Engineer: A histidine lies between the two cysteines of this site, on a heavy-metal-associated domain-containing protein from Blautia sp. The binder is an antibody Fv.

Target: NKTLVKVTVNVEGMMCGHCEAHVNKAIQAAFGAEDVVSSHENGTTVFSVPEKVDEAKVEEVIKEAGYEFKGITQE

Starting design: VH: QVQLVQSGAEVKKPGASVKVSCKASGYTFLRYDVHWVRQAPGQGLEWMGETLTAPGVETYNEKFKGKATMTRDTSTSTAYMELSSLRSEDTAVYYCTIRNRHRFELVYWGQGTLVTVSS VL: DIVMTQTPLSLSVTPGQPASISCRSSQSLLASNGDTLLEWYLQKPGQSPKLLIYKLSNLASGVPDRFSGSGSGTDFTLKISRVEAEDVGVYYCFQGYDLPSTFGQGTKLEIK

Folding the sequences together gives this model.
């Protein structure tokens, strides 16, 4: 499988670049994604993976990082 | 009630390694991240990096990448920082400290660990 | 990196007199929720640093109300309305807004 799945997570509680970096690191560690981009302005975290991720696991990772999970889309 | 108790002072020769421990008690370990701060003799405070205790990942100040390795053990509520390839300029007091990512209402510091590197 | 610049680096104060310490950041510390992510720490002689003020102006638990913090997005001030002997030490401003987190150089406060 060479086609990547784009995952978009809606996240509340990120307020600055430090928050973005924390979420990026948590997602990278949990799913092996290297192109994680979090935006406190948009309230989103976007990354790509080879296969769809467990959405409950994504919610857990966001909550453990200290932020609010508000939804997820995988395409 | 909240305590961060660090391991004792160390004297090391250049080239050696040292691992400093920071034992936490009195709070929920996974709800706070552990930061490490160094203070060279007569100098100010310098942020070295952090461990996000819940996911178990680290962010390093670029200055200390390759020098410091930060880990934690959730079963003992203990954070660790290992310094490798010690040189005399690594002589400093090393503090662990905790903070809530959002609230900052519980920021406690360990007592510090003096690491002396001399030939 | 966000550079935190403190002035003065040292000051001597007669007990009972006010003191003021300035800190300037090279970038705004104003978060999107309106909080300013600036902290002040005091390191008394021979001790670990202790949090005095968080989010610009909030006193940490147990800190006397003679301490106050104020400022804008890049210019910050710590004030002590009446300096006491127990206030001796080095004061640091700190930002956790962006990585790496950074401290100011420190301001040593002494009693005349």
């Amino acid at each position: 499988n060479k086609t990547l799945v784009k995952v978009t997570v809606n996240v509340e509680g990120m307020m600055c670049g430090h928050c973005e970096a924390h979420v990026n690191k948590a997602i990278q560690a949990a799913f092996g994604a290297e192109d994680v981009v979090s935006s406190h302005e948009n309230g989103t975290t976007v990354f790509s993976v080879p296969e769809k991720v467990d959405e409950a696991k994504v919610e857990e990772v966001i909550k453990e990082a200290g932020y609010e999970f508000k939804g997820i889309t995988q395409e | 009630q909240v305590q961060l108790v660090q391991s004792g002072a160390e004297v090391k020769k250049p080239g050696a390694s040292v691992k400093v421990s920071c034992k936490a008690s009195g709070y929920t370990f996974l709800r706070y991240d552990v930061h490490w701060v160094r203070q060279a003799p007569g100098q100010g405070l310098e942020w070295m990096g952090e461990t996000l205790t819940a996911p178990g990942v680290e962010t390093y100040n670029e200055k200390f990448k390759g020098k410091a390795t930060m880990t934690r053990d959730t079963s003992t509520s203990t954070a660790y920082m290992e310094l490798s390839s010690l040189r005399s300029e690594d002589t400093a007091v090393y503090y662990c400290t905790i903070r809530n990512r959002h609230r900052f209402e519980l920021v406690y510091w360990g007592q510090g660990t003096l690491v002396t590197v001399s030939s | 990196d966000i550079v935190m610049t403190q002035t003065p680096l040292s000051l001597s104060v007669t007990p009972g007199q006010p003191a003021s310490i300035s800190c300037r950041s090279s970038q705004s510390l104003l978060a999107s929720n309106g909080d300013t992510l600036l902290e002040w720490y005091l390191q008394k002689p021979g001790q670990s640093p202790k949090l005095l003020i968080y989010k610009l102006s909030n006193l940490a638990s147990g800190v006397p109300d003679r301490f106050s913090g104020s400022g804008s997005g890049t210019d910050f001030t710590l004030k002590i309305s009446r300096v006491e002997a127990e206030d001796v030490g080095v004061y640091y401003c700190f930002q956790g807004y962006d990585l790496p987190s950074t401290f100011g150089q420190g301001t040593k406060l002494e009693i005349k």

How does the antibody meet that histidine?

Analyst: Every structure and binding effect here is a prediction, with no laboratory measurement behind it. Numbering is sequential along each chain; H: marks the heavy chain, L: the light chain, and target residues have no prefix.

The histidine, H18, hydrogen-bonds to H:E50 and the backbones of L:G96 and L:Y97. H:E50 also bonds to H22 on the same helix. CDR-L1 covers the loop residues M15 and C16, while CDR-H3 reaches A65 and G66.

Engineer: What do L:G96->T and L:D98->T do in CDR-L3?

Analyst: Predicted binding is about the same, so the start remains the running best. L:T96 keeps the bond to H18, which needs only backbone. L:T98 rests against G17, where the aspartate only grazes G17 and H18, but the closer contact brings no evident benefit.

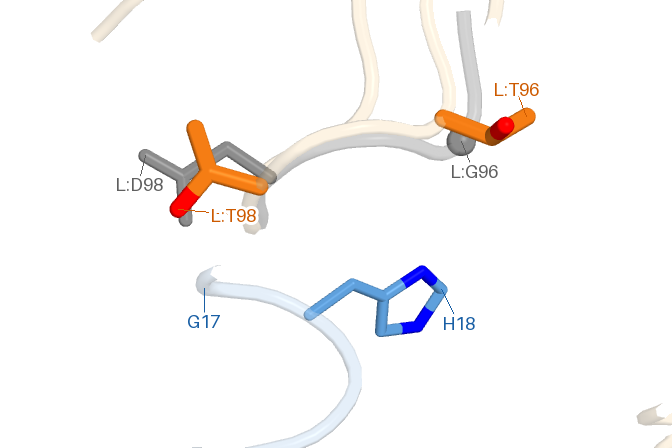
L:G96->T and L:D98->T beside G17 and H18, with old side chains gray, new ones orange and target residues blue. Here and below, any dashes link polar atoms that lie close in one sampled model; the description keeps to bonds found in a majority of the models.

Engineer: And L:S101->L, in the same loop?

Analyst: A predicted gain, and this design becomes the running best. Serine scarcely reaches H18, whereas leucine lies against it. Nonpolar cover for the histidine ring probably outweighs the loss of the L:G96 backbone bond to H18.

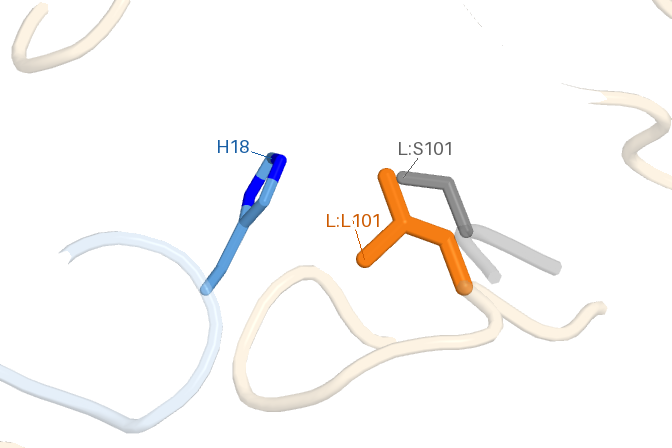
L:S101->L next to H18.

Engineer: How does H:L52->Q fare in CDR-H2?

Analyst: It leaves predicted binding essentially level, so leucine stays. Glutamine keeps the contact with H22 and adds a hydrogen bond to its backbone. That bond may only repay the cost of taking water away from the amide.

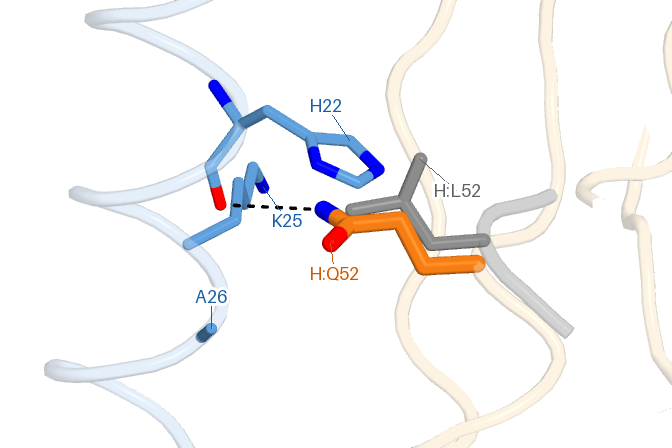
H:L52->Q with H22, K25 and A26.

Engineer: What about L:A31->S in CDR-L1 with L:Y97->L in CDR-L3?

Analyst: The pair is predicted to bind worse and is dropped. Serine touches M15 as alanine does. Leucine preserves the tyrosine's contact with C16 and backbone bond to H18, but lacks the running best's backbone bond to G17. That may matter, though neither replacement can be blamed separately.

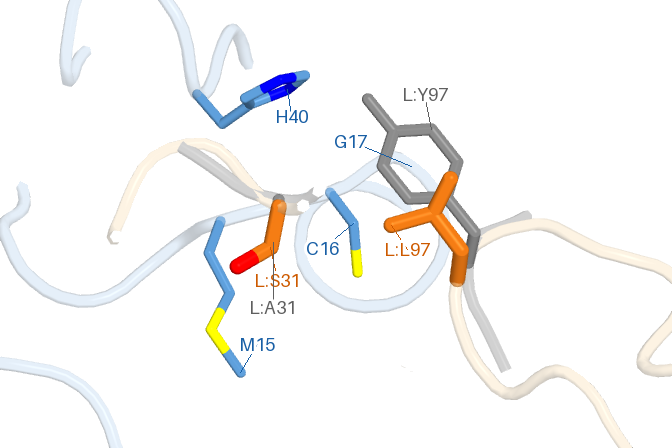
L:A31->S and L:Y97->L near M15, C16, G17 and H40.

Engineer: And H:R101->W in CDR-H3, together with L:D98->L?

Analyst: A predicted loss, so neither is kept. In the running best, arginine leans on H22. Tryptophan contacts M15, C19 and Y67 and hydrogen-bonds to H22 and Y67, while L:L98 meets G17. However, H:E50 loses both its bond and its packing with H22, which may cost more than the additions supply.

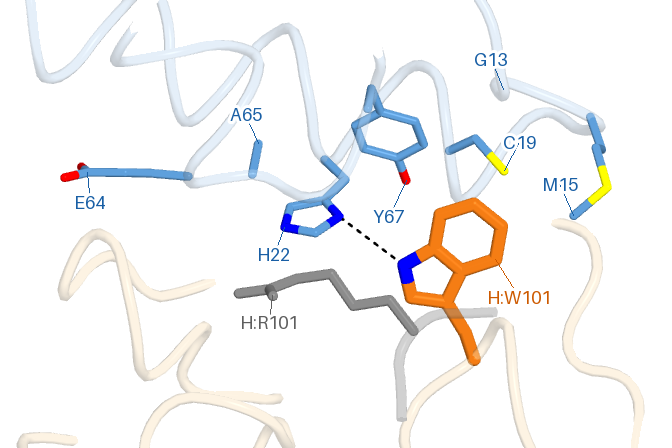
H:R101->W among M15, C19, H22 and Y67.

Engineer: What happens with H:E50->W and H:P55->Y, both in CDR-H2?

Analyst: This design is predicted to bind worse and is set aside. Tryptophan still touches H18 and H22, but without glutamate's hydrogen bonds to them. Tyrosine reaches A26, where proline only skims E64, and the L:G96 bond to H18 returns. The missing glutamate bonds are a plausible cause, although the two replacements are not separated.

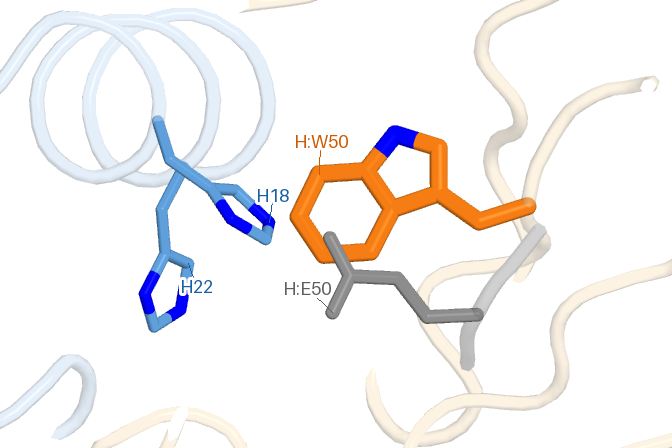
H:E50->W facing H18 and H22.

Engineer: What does L:D98->Y do alone?

Analyst: It gives a predicted loss, so aspartate stays. Tyrosine turns a marginal contact with G17 and H18 into packing against G17. These contacts do not explain the loss.

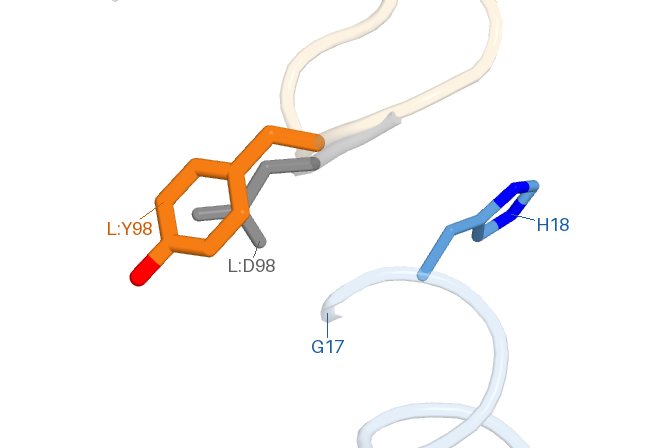
L:D98->Y alongside G17 and H18.

Engineer: And next door, L:L99->Y?

Analyst: A large predicted loss, and it is discarded. Leucine fits against H18 and A21 on the helix, while the tyrosine design cannot be placed reliably on the target. The larger ring may have too little room there.

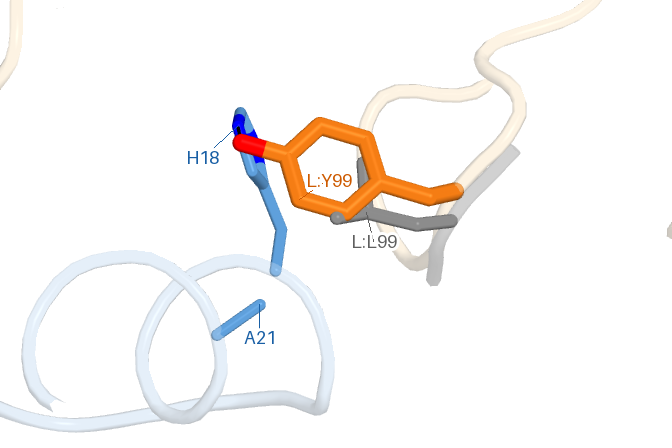
L:L99->Y with H18 and A21.

Engineer: How about L:L101->F?

Analyst: Phenylalanine is predicted to bind worse, so leucine remains. Leucine's contact with H18 gives way to an uncertain binding arrangement. With serine also behind leucine, the position seems to favor a medium-sized aliphatic side chain.

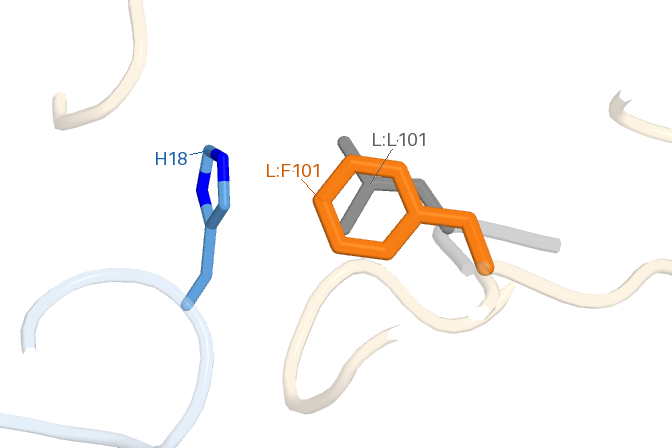
L:L101->F beside H18.

Engineer: What comes of H:H102->K in CDR-H3?

Analyst: There is no appreciable predicted change, and histidine is retained. It rests on Y67 in the running best, whereas lysine finds no lasting partner on the target. That suggests this contact with Y67 contributes little.

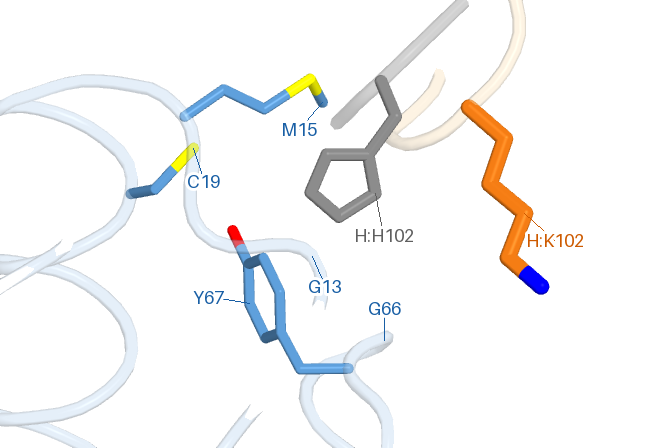
H:H102->K near M15, C19, G66 and Y67.

Engineer: And L:A31->Y combined with L:L101->D?

Analyst: That design is predicted to bind far worse, and neither replacement carries forward. Alanine sits against M15 and leucine against H18, but the new design has no dependable placement. Tyrosine could crowd the methionine loop, or aspartate could bury a charge where nonpolar cover is preferred; either or both may contribute.

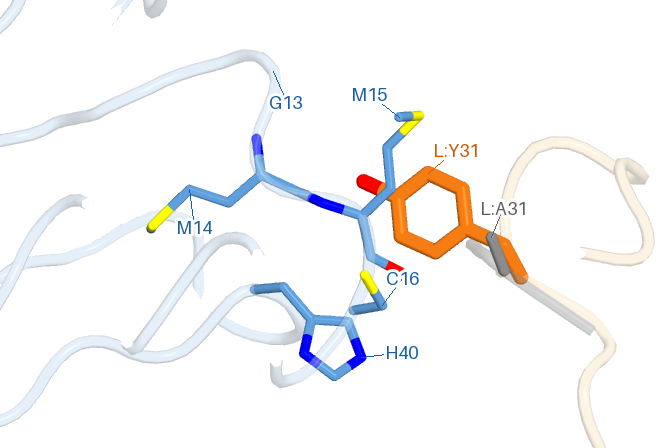
L:A31->Y, laid onto the earlier design's pose, near M14, M15, C16 and H40.

Engineer: What about L:D98->N?

Analyst: Predicted binding holds steady, and the running best is unchanged. Asparagine can donate a hydrogen bond, unlike charged aspartate, and it replaces the faint contact with a bond to the G17 backbone. Water may serve that backbone about equally well.

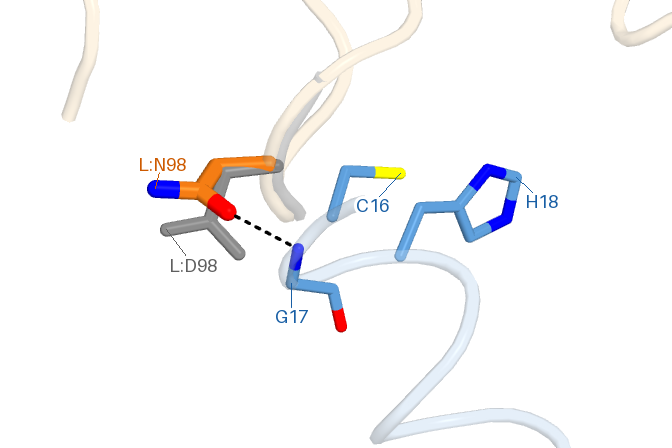
L:D98->N by C16, G17 and H18.

Engineer: How does H:P55->L turn out?

Analyst: It is predicted to bind better and joins L:L101 in the running best. Proline hardly reaches E64, while leucine contacts both A26 and A65. These helical alanines offer a small nonpolar patch that leucine appears well shaped to bridge. Removing proline may also let the loop adjust.

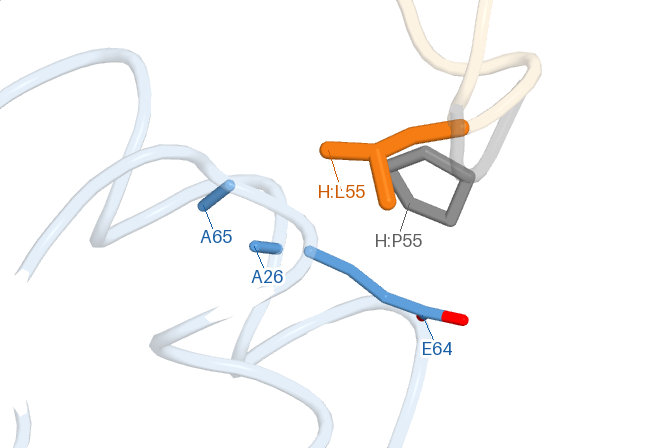
H:P55->L with A26, E64 and A65.

Engineer: From there, what does H:R101->Y do?

Analyst: It brings a predicted loss, so arginine stays. In this running best, arginine lies against H22 and Y67 and hydrogen-bonds to both, as well as to the A65 backbone. Tyrosine instead settles against C16, H18 and C19, while H:E50 loses its packing with H18 and H:L55 with A26. The ring seems to sacrifice arginine's polar reach and disturb other contacts.

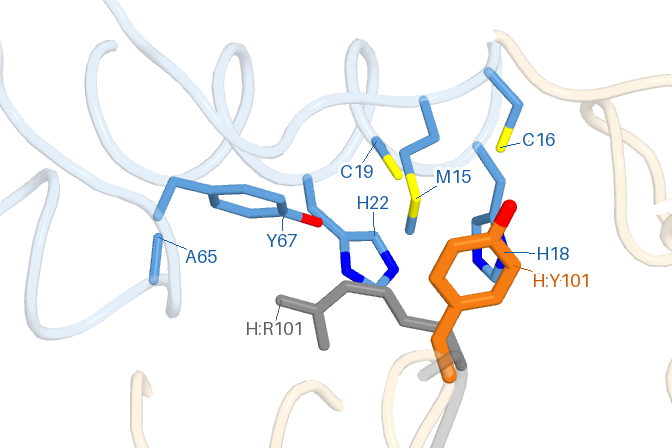
H:R101->Y amid C16, H18, C19, H22, A65 and Y67.

Engineer: And L:D98->N with H:L55 in place?

Analyst: The prediction is again about even, so it is not adopted here. The bond to the G17 backbone reappears in place of aspartate's glancing contact, while H:T59 loses contact with K25.

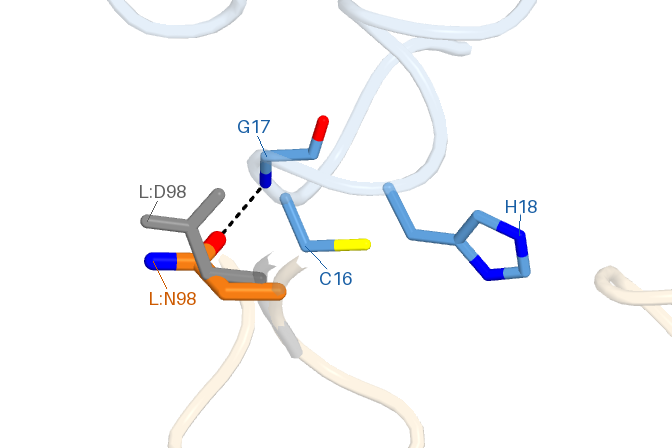
L:D98->N near C16, G17 and H18.

Engineer: What about H:V57->L in CDR-H2 together with L:D98->N?

Analyst: A predicted gain, and both enter the running best. Valine only brushes K25 and A29; the longer leucine nestles against both, plausibly using the nonpolar stem of lysine. The H:E58 backbone gains a bond to K25, H:T59 loses its contact there, and L:N98 bonds to the G17 backbone. Since asparagine alone is neutral on the same background, the gain probably comes from H:L57 or from the combination.

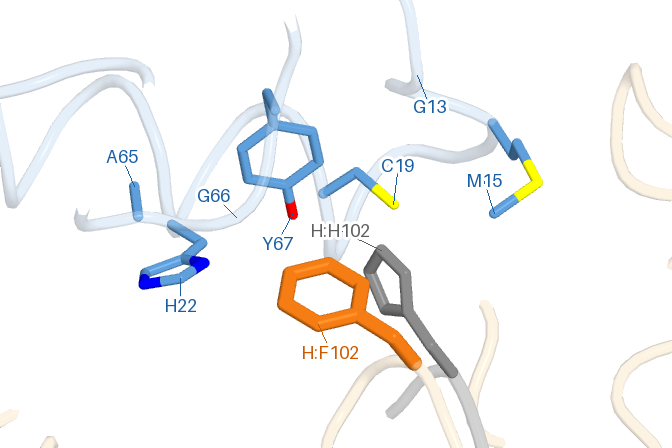
H:V57->L beside K25, A26 and A29.

Engineer: And its neighbor, H:E58->R?

Analyst: Arginine is predicted to bind worse, so glutamate is kept. Both bond to K25 through their backbone, leaving the loss unexplained by contacts. Reversing the charge near a lysine is one possible cause.

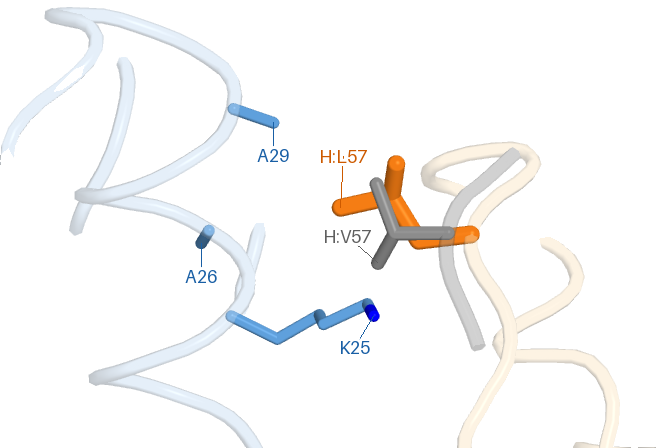
H:V57->L beside K25, A26 and A29.

Engineer: Which design is best overall?

Analyst: The one carrying H:P55->L, H:V57->L, L:D98->N and L:S101->L. It is predicted to bind far better than the start, with moderate confidence in the modelled interface.

Final design: VH: QVQLVQSGAEVKKPGASVKVSCKASGYTFLRYDVHWVRQAPGQGLEWMGETLTALGLETYNEKFKGKATMTRDTSTSTAYMELSSLRSEDTAVYYCTIRNRHRFELVYWGQGTLVTVSS VL: DIVMTQTPLSLSVTPGQPASISCRSSQSLLASNGDTLLEWYLQKPGQSPKLLIYKLSNLASGVPDRFSGSGSGTDFTLKISRVEAEDVGVYYCFQGYNLPLTFGQGTKLEIK

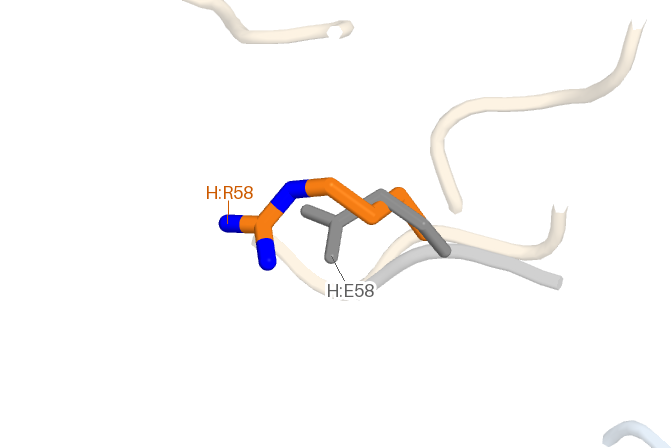
Close-up of H:E58->R, with no target residue near enough to be drawn.



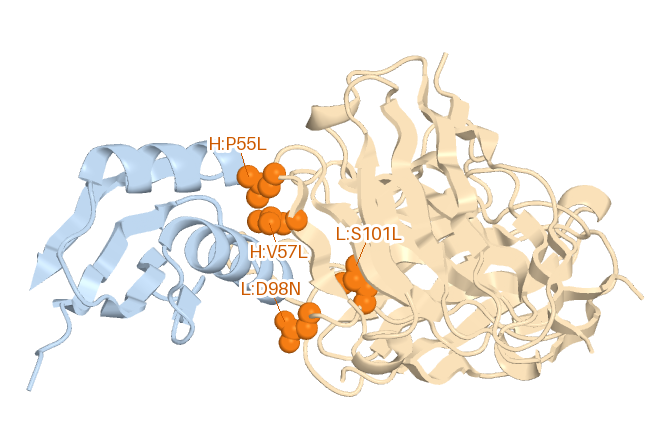
The whole final complex, with the target pale blue, the binder pale orange and side chains that differ from the start as orange spheres.

Engineer: What does this target want from a binder?

Analyst: The predictions favor a carboxylate at H:50 that bonds to both H18 and H22. A design pairing H:E50->Q with H:H102->F, made just before H:V57->L enters, shows a large predicted loss and is dropped: glutamine bonds only to H18, phenylalanine keeps the Y67 contact, and H:L55 loses A65.

They also favor leucines at L:99 and L:101 around H18, and at H:55 and H:57 against A26, A65, K25 and A29. Arginine suits H:101, with its long polar reach, while the light chain's backbone pairs with M15, G17 and H18. They argue against aromatic rings at L:98, L:99, L:101 and H:101, arginine at H:58, and extra contacts that come at the expense of H:E50's hold on the two histidines.